Side-chain swaps in an antibody Fv against an AAA+ ATPase domain-containing protein

The target is an AAA+ ATPase domain-containing protein from Candidatus Hadarchaeia.

Target sequence: MRIILTGDRGVGKTTVCRRVIEIARKKGLSCVGTITSQQGEDLLVEDISTGERRLLAVVAGSREIPDGIPSCHFLFSREGIEFGRGALRKEGDLLIIDEFGRLELTGRGFDNALAAFKKHRSAILVVRDILKDELLEKLDGVDLRVVEITERNREEAPREIFELACGDVNAH

Starting Fv, numbered sequentially along each chain: VH: EVQLVESGGGLVKPGGSLKLSCAASGFTFDDYSMSWVRQSPEKRLEWVATILRYGALIYYPDSVKGRFTISRDNAKNTLYLQMSSLRSDDTAIYYCTRSYTVNFYFAYWGQGTILTVSS VL: DIVVTQSPKFMSTSAGDRVSITCKARQDINSYLNWYQQKPGQSPKLLIYRASNRHTGVPDRFTGSGSGTDFTLTISSVQSEDVADYFCQQDYRTSFTFGAGTKLELK

Predicted starting complex, target first:
């Protein structure tokens, strides 16, 4: 099953994704995709299949990136974006895209993210709650479920999310 | 055989509270999502709440969100619906239903328990 | 919420006739449409899940079809025990809505 994972900023969506990856790997499933994380004021992108990380963005004005792409208060690295795009071209049992943001909604950044999400039968795409409805409009007719992470459910949700994404949809 | 037995229905005044229970047997309760579905006197069916097997993922329609709380006790094989701020349009037969882990169609239904909200 | 519109509201037919009940969604719901039967004095019972799959024990005369926005329940040869109310229900996402129902009667 494809899952749109949503929730408020800072609620722990990335921690939930890492726990789902851990469960999947313990069951012998391969995981692919991207995780965007913060290191200081910088954004890093991680290739889930290899654990490798690259600089994705810096705070605008803090340092220069040649041919960088400005978005909000960040300056994005073209090399970091291409690294993430490469990670999303890989196939596996479970795809995770953490996070799908405004850059992607405008067809920039990880511009292959929606195609990768639609191609995988088991996938998790993380989006902030404020962007959820706009994303869902781009996914009209797509076979998916929506899951909201809250402070109340984030500790127990990973097991249920794994089963929803990777479980047998034809089971009785 | 799958059995779902609802209880706790009755007559309640507007603004009141009531807790419904559903005793489950004949299957491994922890393997399934559970739901409440209600049927009005006009025979209209309305989904009320769903809780997944571990109790972490819960869904409500806007009509009951904030007033109703679904819960489950997997040790007792029991599903609950705590209802508050009841209105006359909450009057219905309330059915306990079993769904599959990854699907949300209602495969098995109990016999229902009647809630009447009237002054 | 995704509104599903069911028609006809009432149907009077003869035993052995072929009948069809339609359910229309306001948006593309893929194949996430289910059909239920409710006989007088009974709880609802699942007939068809995911547009076209018969639930266990459902007779072959019941057929579901359609995808996207337009769905049909067909009874190929109506039996006297098929007198019931019929409901469609979508489970496309995290909102699950029912049609208003179709009452099937024999002449």
């Amino acid at each position: 099953m494809r899952i749109i994972l949503t929730g408020d900023r800072g609620v722990g969506k990335t921690t939930v994704c890492r726990r789902v990856i851990e469960i999947a790997r313990k069951k012998g499933l391969s995981c692919v995709g991207t995780i965007t994380s913060q290191q200081g004021e910088d954004l890093l992108v991680e290739d889930i299949s290899t654990g490798e990380r690259r600089l994705l963005a810096v705070v605008a004005g803090s340092r220069e990136i040649p041919d960088g792409i400005p978005s909000c208060h960040f300056l994005f690295s073209r090399e970091g974006i291409e690294f993430g795009r490469g990670a999303l071209r890989k196939e596996g049992d479970l795809l995770i895209i953490d996070e799908f943001g405004r850059l992607e909604l405008t067809g920039r950044g990880f511009d292959n993210a929606l195609a990768a999400f639609k191609k995988h039968r088991s996938a998790i795409l993380v989006v902030r709650d404020i962007l959820k409805d706009e994303l869902l409009e781009k996914l009209d007719g797509v076979d998916l479920r929506v899951v909201e992470i809250t402070e109340r459910n984030r500790e127990e949700a990973p097991r249920e999310i794994f089963e929803l994404a990777c479980g047998d949809v034809n089971a009785h | 055989e799958v059995q779902l037995v609802e209880s706790g229905g009755g007559l309640v005044k507007p603004g009141g509270s009531l807790k419904l229970s559903c005793a489950a047997s004949g299957f491994t309760f922890d393997d399934y999502s559970m739901s409440w579905v209600r049927q009005s006197p006009e025979k209209r069916l309305e989904w009320v709440a769903t809780i997944l097997r571990y109790g972490a993922l819960i869904y409500y329609p806007d009509s009951v969100k904030g007033r109703f709380t679904i819960s489950r006790d997997n040790a007792k094989n029991t599903l609950y619906l705590q209802m508050s701020s009841l209105r006359s349009d909450d009057t219905a037969i309330y059915y306990c239903t079993r769904s599959y882990t990854v699907n949300f169609y209602f495969a098995y239904w109990g016999q229902g328990t009647i809630l009447t909200v009237s002054s | 919420d995704i509104v599903v519109t069911q028609s006809p509201k009432f149907m009077s037919t003869s035993a052995g006739d072929r009948v069809s009940i339609t359910c229309k969604a306001r948006q593309d719901i893929n194949s996430y449409l289910n059909w239920y039967q409710q006989k007088p004095g009974q709880s609802p019972k699942l007939l068809i899940y995911r547009a076209s799959n018969r639930h266990t024990g459902v007779p072959d005369r019941f057929t579901g079809s359609g995808s996207g926005t337009d769905f049909t329940l067909t009874i190929s040869s109506v039996q006297s025990e098929d007198v019931a109310d019929y409901f469609c229900q979508q489970d496309y996402r995290t909102s699950f809505t029912f049609g208003a129902g179709t009452k099937l009667e024999l002449k």

Every structure and outcome described here is a computed prediction, not a measurement.

The first step makes two swaps in the binder, VH p.Asn103Gln and VL p.Tyr92Phe. The asparagine hydrogen-bonds to the backbone of target Val169, and the tyrosine to that of target Gly141 and Val142. The pair is a predicted gain for binding and becomes the working design. Those bonds disappear, and the glutamine only grazes target Arg145. The phenylalanine, however, lies against target Gly141, Val142 and Asp143 and keeps a backbone bond to Arg145, so broader packing may compensate.

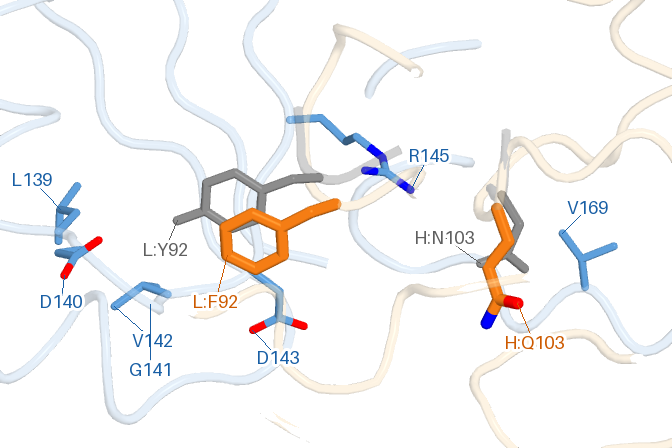
VL p.Tyr92Phe and VH p.Asn103Gln near target Gly141, Asp143 and Val169, with old side chains gray, new ones orange and target residues blue. These views use one predicted model apiece and draw its polar contacts as dashes; the text counts only contacts that most of the models share.

Step two combines VH p.Tyr32Asn and VH p.Leu57Ile. The tyrosine brushes target Ala171, while the leucine rests on target Val147 and Glu160. Predicted affinity rises, and both swaps are kept. The asparagine makes no lasting contact, but the isoleucine adds target Ile161 to the leucine's partners. Its branching closer to the backbone may fit this partly hydrophobic patch better.

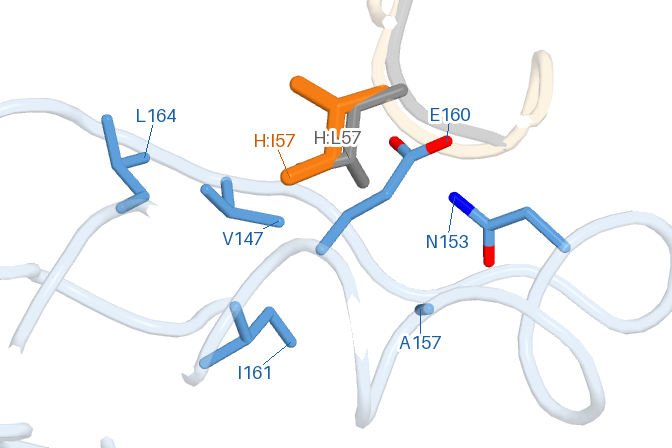
VH p.Leu57Ile beside target Val147, Glu160 and Ile161.

Step three tries VH p.Val102Gly and VL p.Arg93Asn. The valine sits against target Glu163 and Leu164. The arginine lies along target Leu144 and hydrogen-bonds to the backbone of Leu139 and Val142. With these swaps, the Fv is expected to bind worse, and the working design stands. Both replacements merely skim the target, probably because they are too short to fill the vacated space.

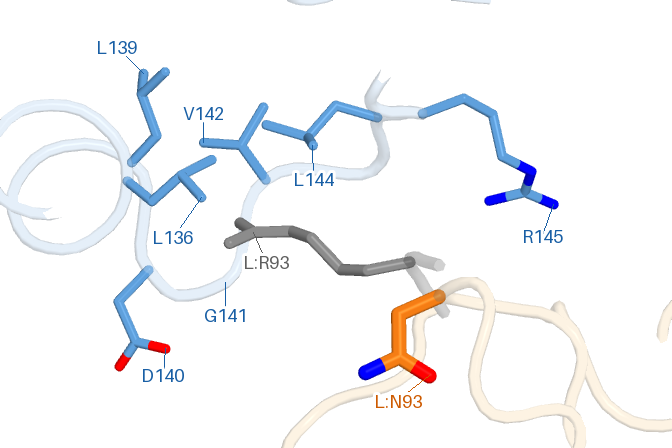
VL p.Arg93Asn with target Leu139, Val142 and Leu144.

Step four introduces VH p.Phe104Arg and VL p.Tyr32Ser. The phenylalanine contacts target Arg145 and Leu164, and the tyrosine touches target Met1 and hydrogen-bonds to Asp143. The modelled complex seems more loosely bound, so the pair is dropped. The new arginine forms a salt bridge with target Asp143 but sits close to the positive Arg145, while the serine hardly reaches Asp143. Repulsion and lost aromatic packing may outweigh the bridge.

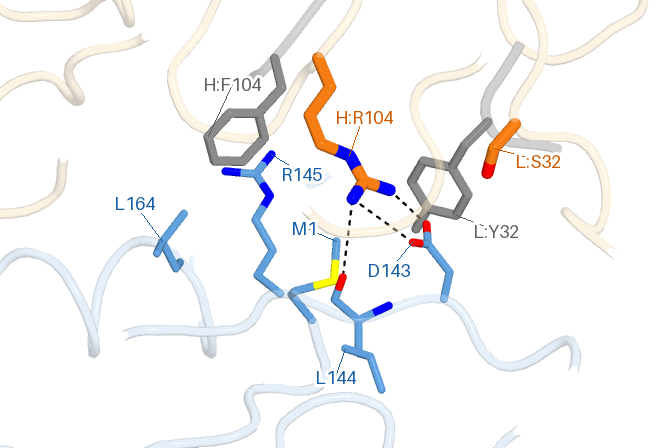
VH p.Phe104Arg and VL p.Tyr32Ser among target Met1, Asp143, Arg145 and Leu164.

Step five pairs VH p.Tyr59Arg with VL p.Phe96Leu. The tyrosine hydrogen-bonds to the backbone of target Val146, and the phenylalanine lightly touches target Arg145. Relative to the working design, the pair is predicted to be detrimental and is set aside. The Val146 bond vanishes, and the leucine has no stable contact. Again an arginine lands near target Arg145, suggesting an electrostatic cost.

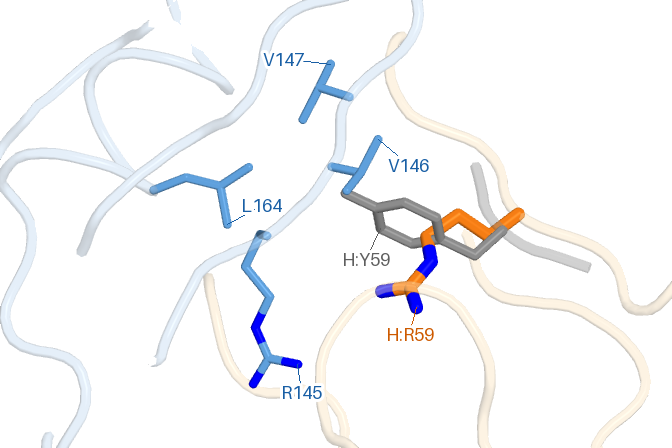
VH p.Tyr59Arg next to target Arg145 and Val146.

Step six makes VL p.Tyr32His and VL p.Asp91Trp. The tyrosine contacts target Met1 and Asp143, and the aspartate has a backbone hydrogen bond to target Arg145. The prediction is a loss for binding, and neither swap stays. Both positions keep their hydrogen bonds, but the histidine misses Met1, and neighbouring VL Phe92 loses its backbone bond to Arg145. The bulky tryptophan may displace its loop, and it also removes a negative charge near Arg145.

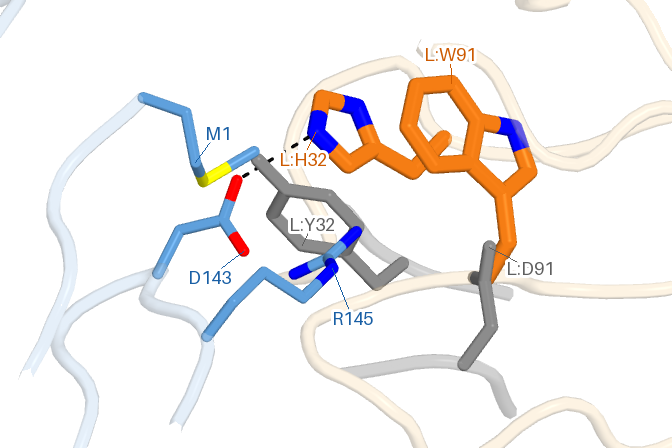
VL p.Tyr32His and VL p.Asp91Trp with target Met1, Asp143 and Arg145.

Step seven brings VH p.Thr101Met and VH p.Val102His. The threonine grazes target Glu163, and the valine rests on Glu163 and Leu164. Computed affinity is essentially neither gained nor lost, leaving the working design unchanged. The methionine finds no steady partner, while the histidine meets target Leu164 and Gly167, apparently trading one patch of packing for a comparable one.

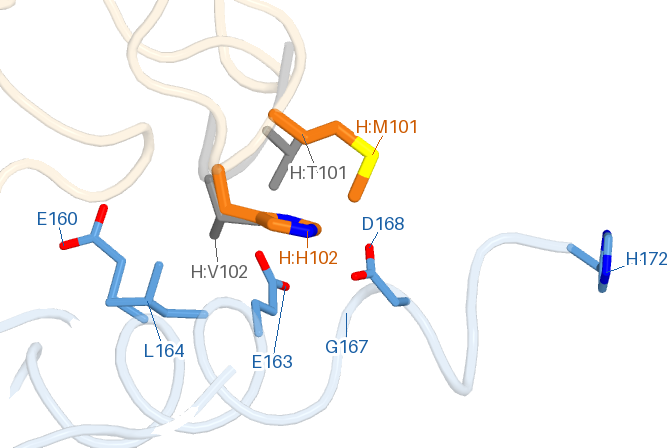
VH p.Val102His and VH p.Thr101Met near target Glu163, Leu164 and Gly167.

Step eight tests VL p.Arg50Gly and VL p.Phe96Tyr. The arginine lies near the like charge of target Arg145, which the phenylalanine just brushes. With the swaps in place, the Fv is predicted to bind worse, and they are discarded. The glycine has no persistent contact, and the tyrosine still only brushes Arg145. The contacts do not explain this result, since removing a like charge would ordinarily help.

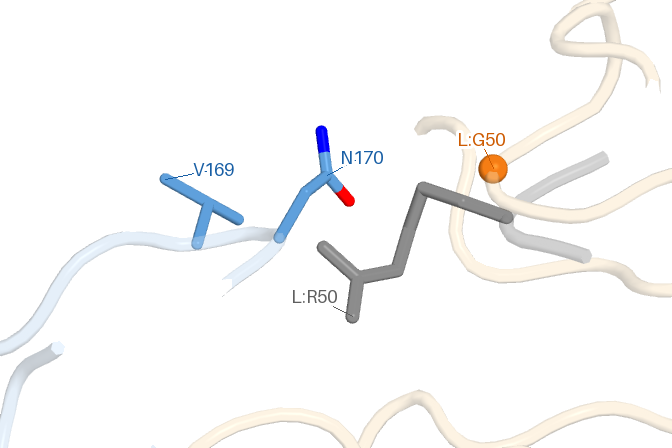
VL p.Arg50Gly with target Val169 and Asn170.

Step nine combines VH p.Leu52Ala and VL p.Arg93Glu. The leucine leans on target Glu160, and the arginine bonds to the backbone of target Leu139 and Val142. The computed complex seems looser, so the working design is retained. The alanine still touches Glu160, but the glutamate only skims target Arg145. A carboxylate cannot donate hydrogen bonds to backbone carbonyls, which plausibly contributes to the loss.

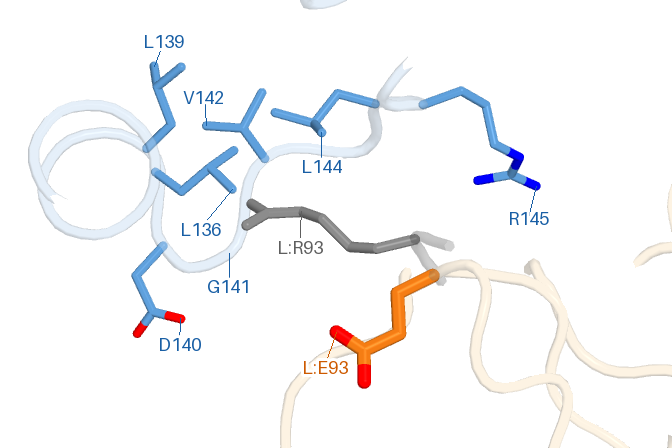
VL p.Arg93Glu beside target Leu139, Val142 and Arg145.

Step ten introduces VH p.Ala107Asp and VL p.Asn30Gln. The alanine has no regular target contact, and the asparagine scarcely reaches target Gly141. The pair is predicted to be beneficial and joins the working design. The aspartate remains out of contact, whereas the glutamine hydrogen-bonds to target Asp143 and the Gly141 backbone. Its extra methylene probably supplies the reach, though packing gained by VH Tyr105 and VL Tyr49 against target His172 may also count.

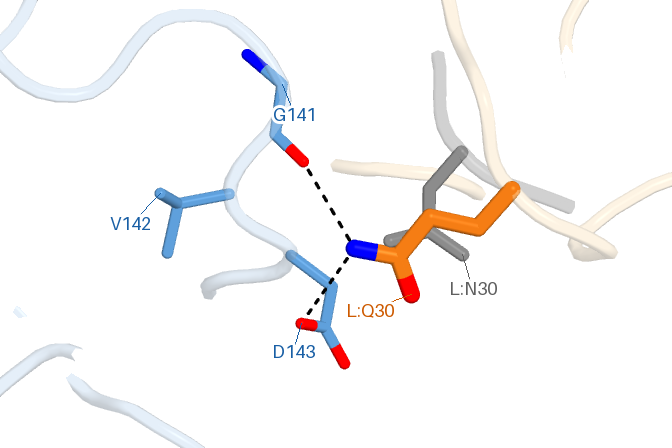
VL p.Asn30Gln alongside target Gly141, Val142 and Asp143.

Step eleven tries VH p.Ala56Arg and VH p.Gln103Met. The alanine nestles against target Glu156 and Ala157, with backbone hydrogen bonds to Asn153 and Glu160. The glutamine by now bonds to the backbone of target Val169. The pair is a large predicted loss for binding and is rejected. The variant cannot be placed reliably on the target, so its contacts are unknown. Arginine may be too large for the alanine's niche, and methionine lacks the glutamine's hydrogen-bonding amide.

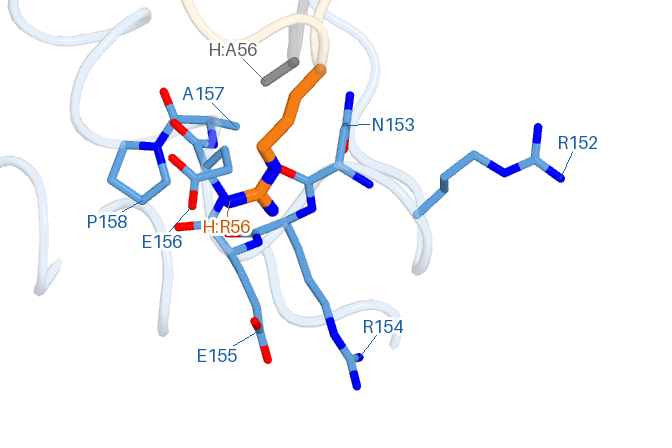
VH p.Ala56Arg, overlaid on the working design's pose, near target Asn153, Glu156 and Ala157.

Step twelve makes VH p.Phe104Thr and VL p.His55Asn. The phenylalanine spans target Arg145 and Leu164, while the histidine grazes target His172. Predicted affinity falls, and the swaps are left behind. The threonine hydrogen-bonds to Arg145 but no longer reaches Leu164, and the asparagine has no lasting contact. A small polar group seems a poor substitute for the ring's broad surface.

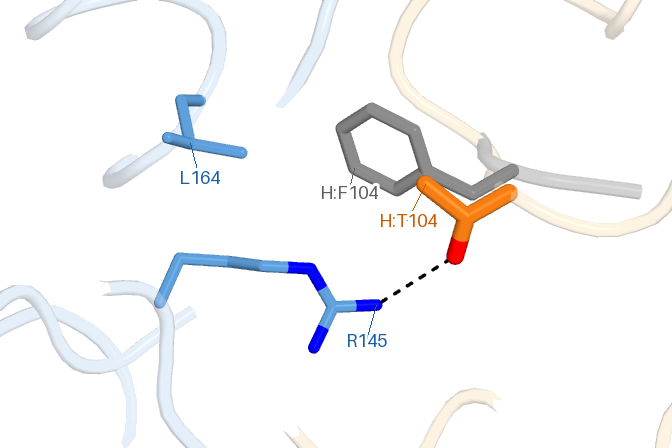
VH p.Phe104Thr with target Arg145 and Leu164.

Step thirteen pairs VL p.Gln30Ala with VL p.Tyr32Leu. Both old residues hydrogen-bond to target Asp143; the glutamine also holds target Gly141, and the tyrosine touches target Met1. This variant is expected to bind worse and is not adopted. The alanine falls out of contact, and the leucine only rests against Asp143. Leaving that carboxylate without these polar partners is a likely cost.

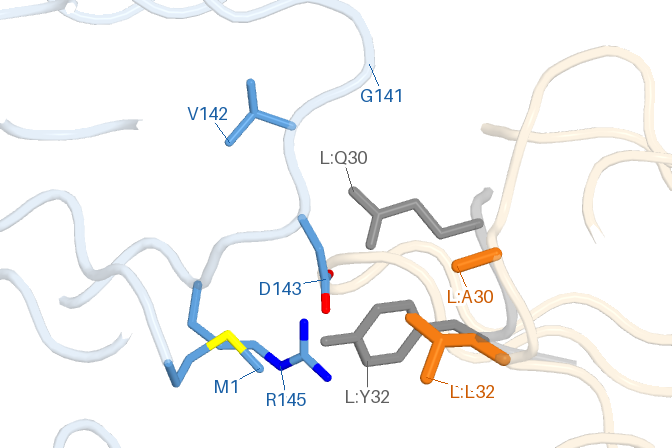
VL p.Tyr32Leu and VL p.Gln30Ala near target Met1, Gly141 and Asp143.

Step fourteen brings VH p.Leu52Phe and VH p.Tyr105Glu. The leucine contacts target Glu160, and the tyrosine both packs against and hydrogen-bonds to target His172. The modelled complex seems about as tightly bound, so the working design stays. The glutamate preserves both interactions with His172. The new phenylalanine adds target Leu164 while VH Phe104 loses it, so the changes may cancel.

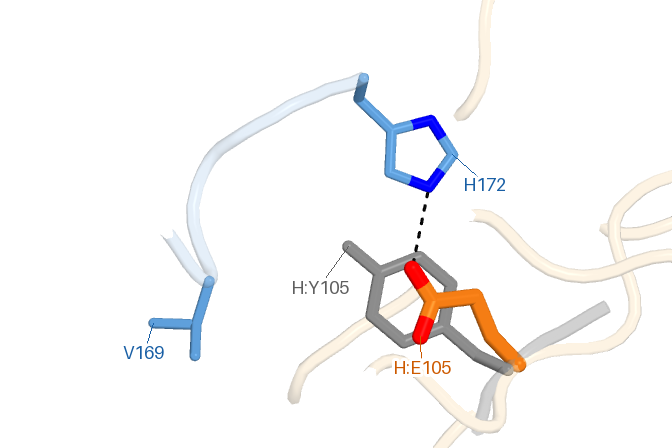
VH p.Tyr105Glu beside target Val169 and His172.

Step fifteen tests VH p.Tyr105Val and VL p.Arg93Leu. The tyrosine engages target His172, and the arginine holds target Leu139, Val142, Leu144 and Arg145. The pair is predicted to be detrimental and is not kept. The valine loses His172, and the leucine makes only glancing contacts. Neither side chain can form hydrogen bonds, which probably matters at these polar sites.

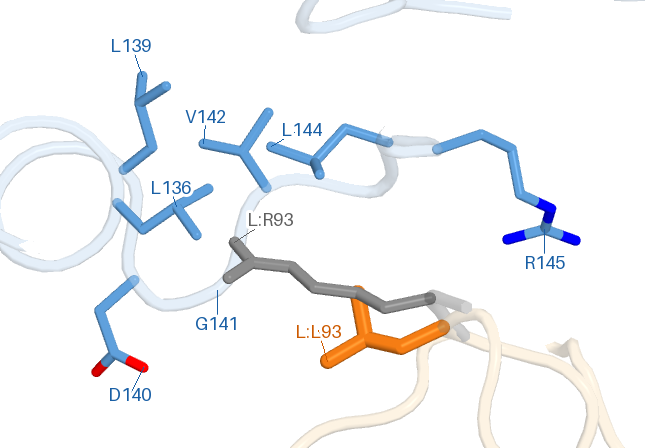
VL p.Arg93Leu with target Leu139, Val142, Leu144 and Arg145.

The best design overall is the one from step ten, predicted to bind far better than the start. It carries p.Tyr32Asn, p.Leu57Ile, p.Asn103Gln and p.Ala107Asp in VH, and p.Asn30Gln and p.Tyr92Phe in VL.

Final sequence: VH: EVQLVESGGGLVKPGGSLKLSCAASGFTFDDNSMSWVRQSPEKRLEWVATILRYGAIIYYPDSVKGRFTISRDNAKNTLYLQMSSLRSDDTAIYYCTRSYTVQFYFDYWGQGTILTVSS VL: DIVVTQSPKFMSTSAGDRVSITCKARQDIQSYLNWYQQKPGQSPKLLIYRASNRHTGVPDRFTGSGSGTDFTLTISSVQSEDVADYFCQQDFRTSFTFGAGTKLELK

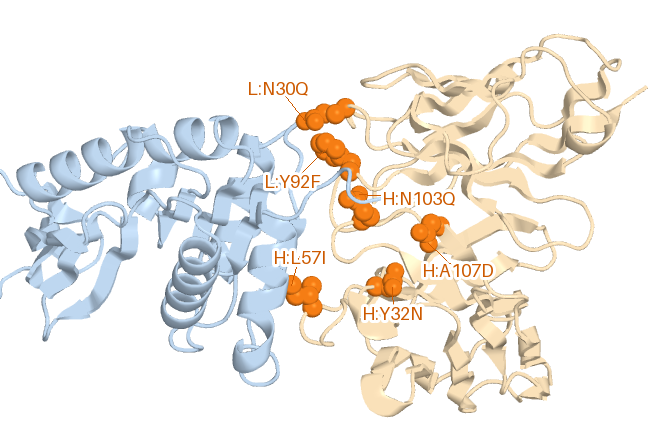
The whole final complex, with the target pale blue, the binder pale orange and side chains that differ from the start as orange spheres.

Because the swaps come in pairs, the preferences of single positions remain inferences. Along target residues 139 to 146, the predictions favor hydrogen-bond donors with enough reach: arginine at VL 93 and tyrosine at VH 59 for the backbone, and glutamine at VL 30 and tyrosine at VL 32 for Asp143. They also favor phenylalanine packing at VL 92 and VH 104, and aspartate at VL 91, which forms a salt bridge with target Arg145 in the final model.

On the target helix around Glu160, the predictions favor a small residue at VH 56, isoleucine at VH 57, and enough bulk at VH 102 to reach Leu164. Near the target's C terminus, they favor hydrogen-bonding side chains at VH 103 and VH 105. VH 52, 102 and 105 appear to tolerate replacements that preserve their contacts. The predictions argue against adding positive charge beside target Arg145, crowding VH 56, and replacing the interface's aromatic rings or long donors with side chains that cannot make the same contacts.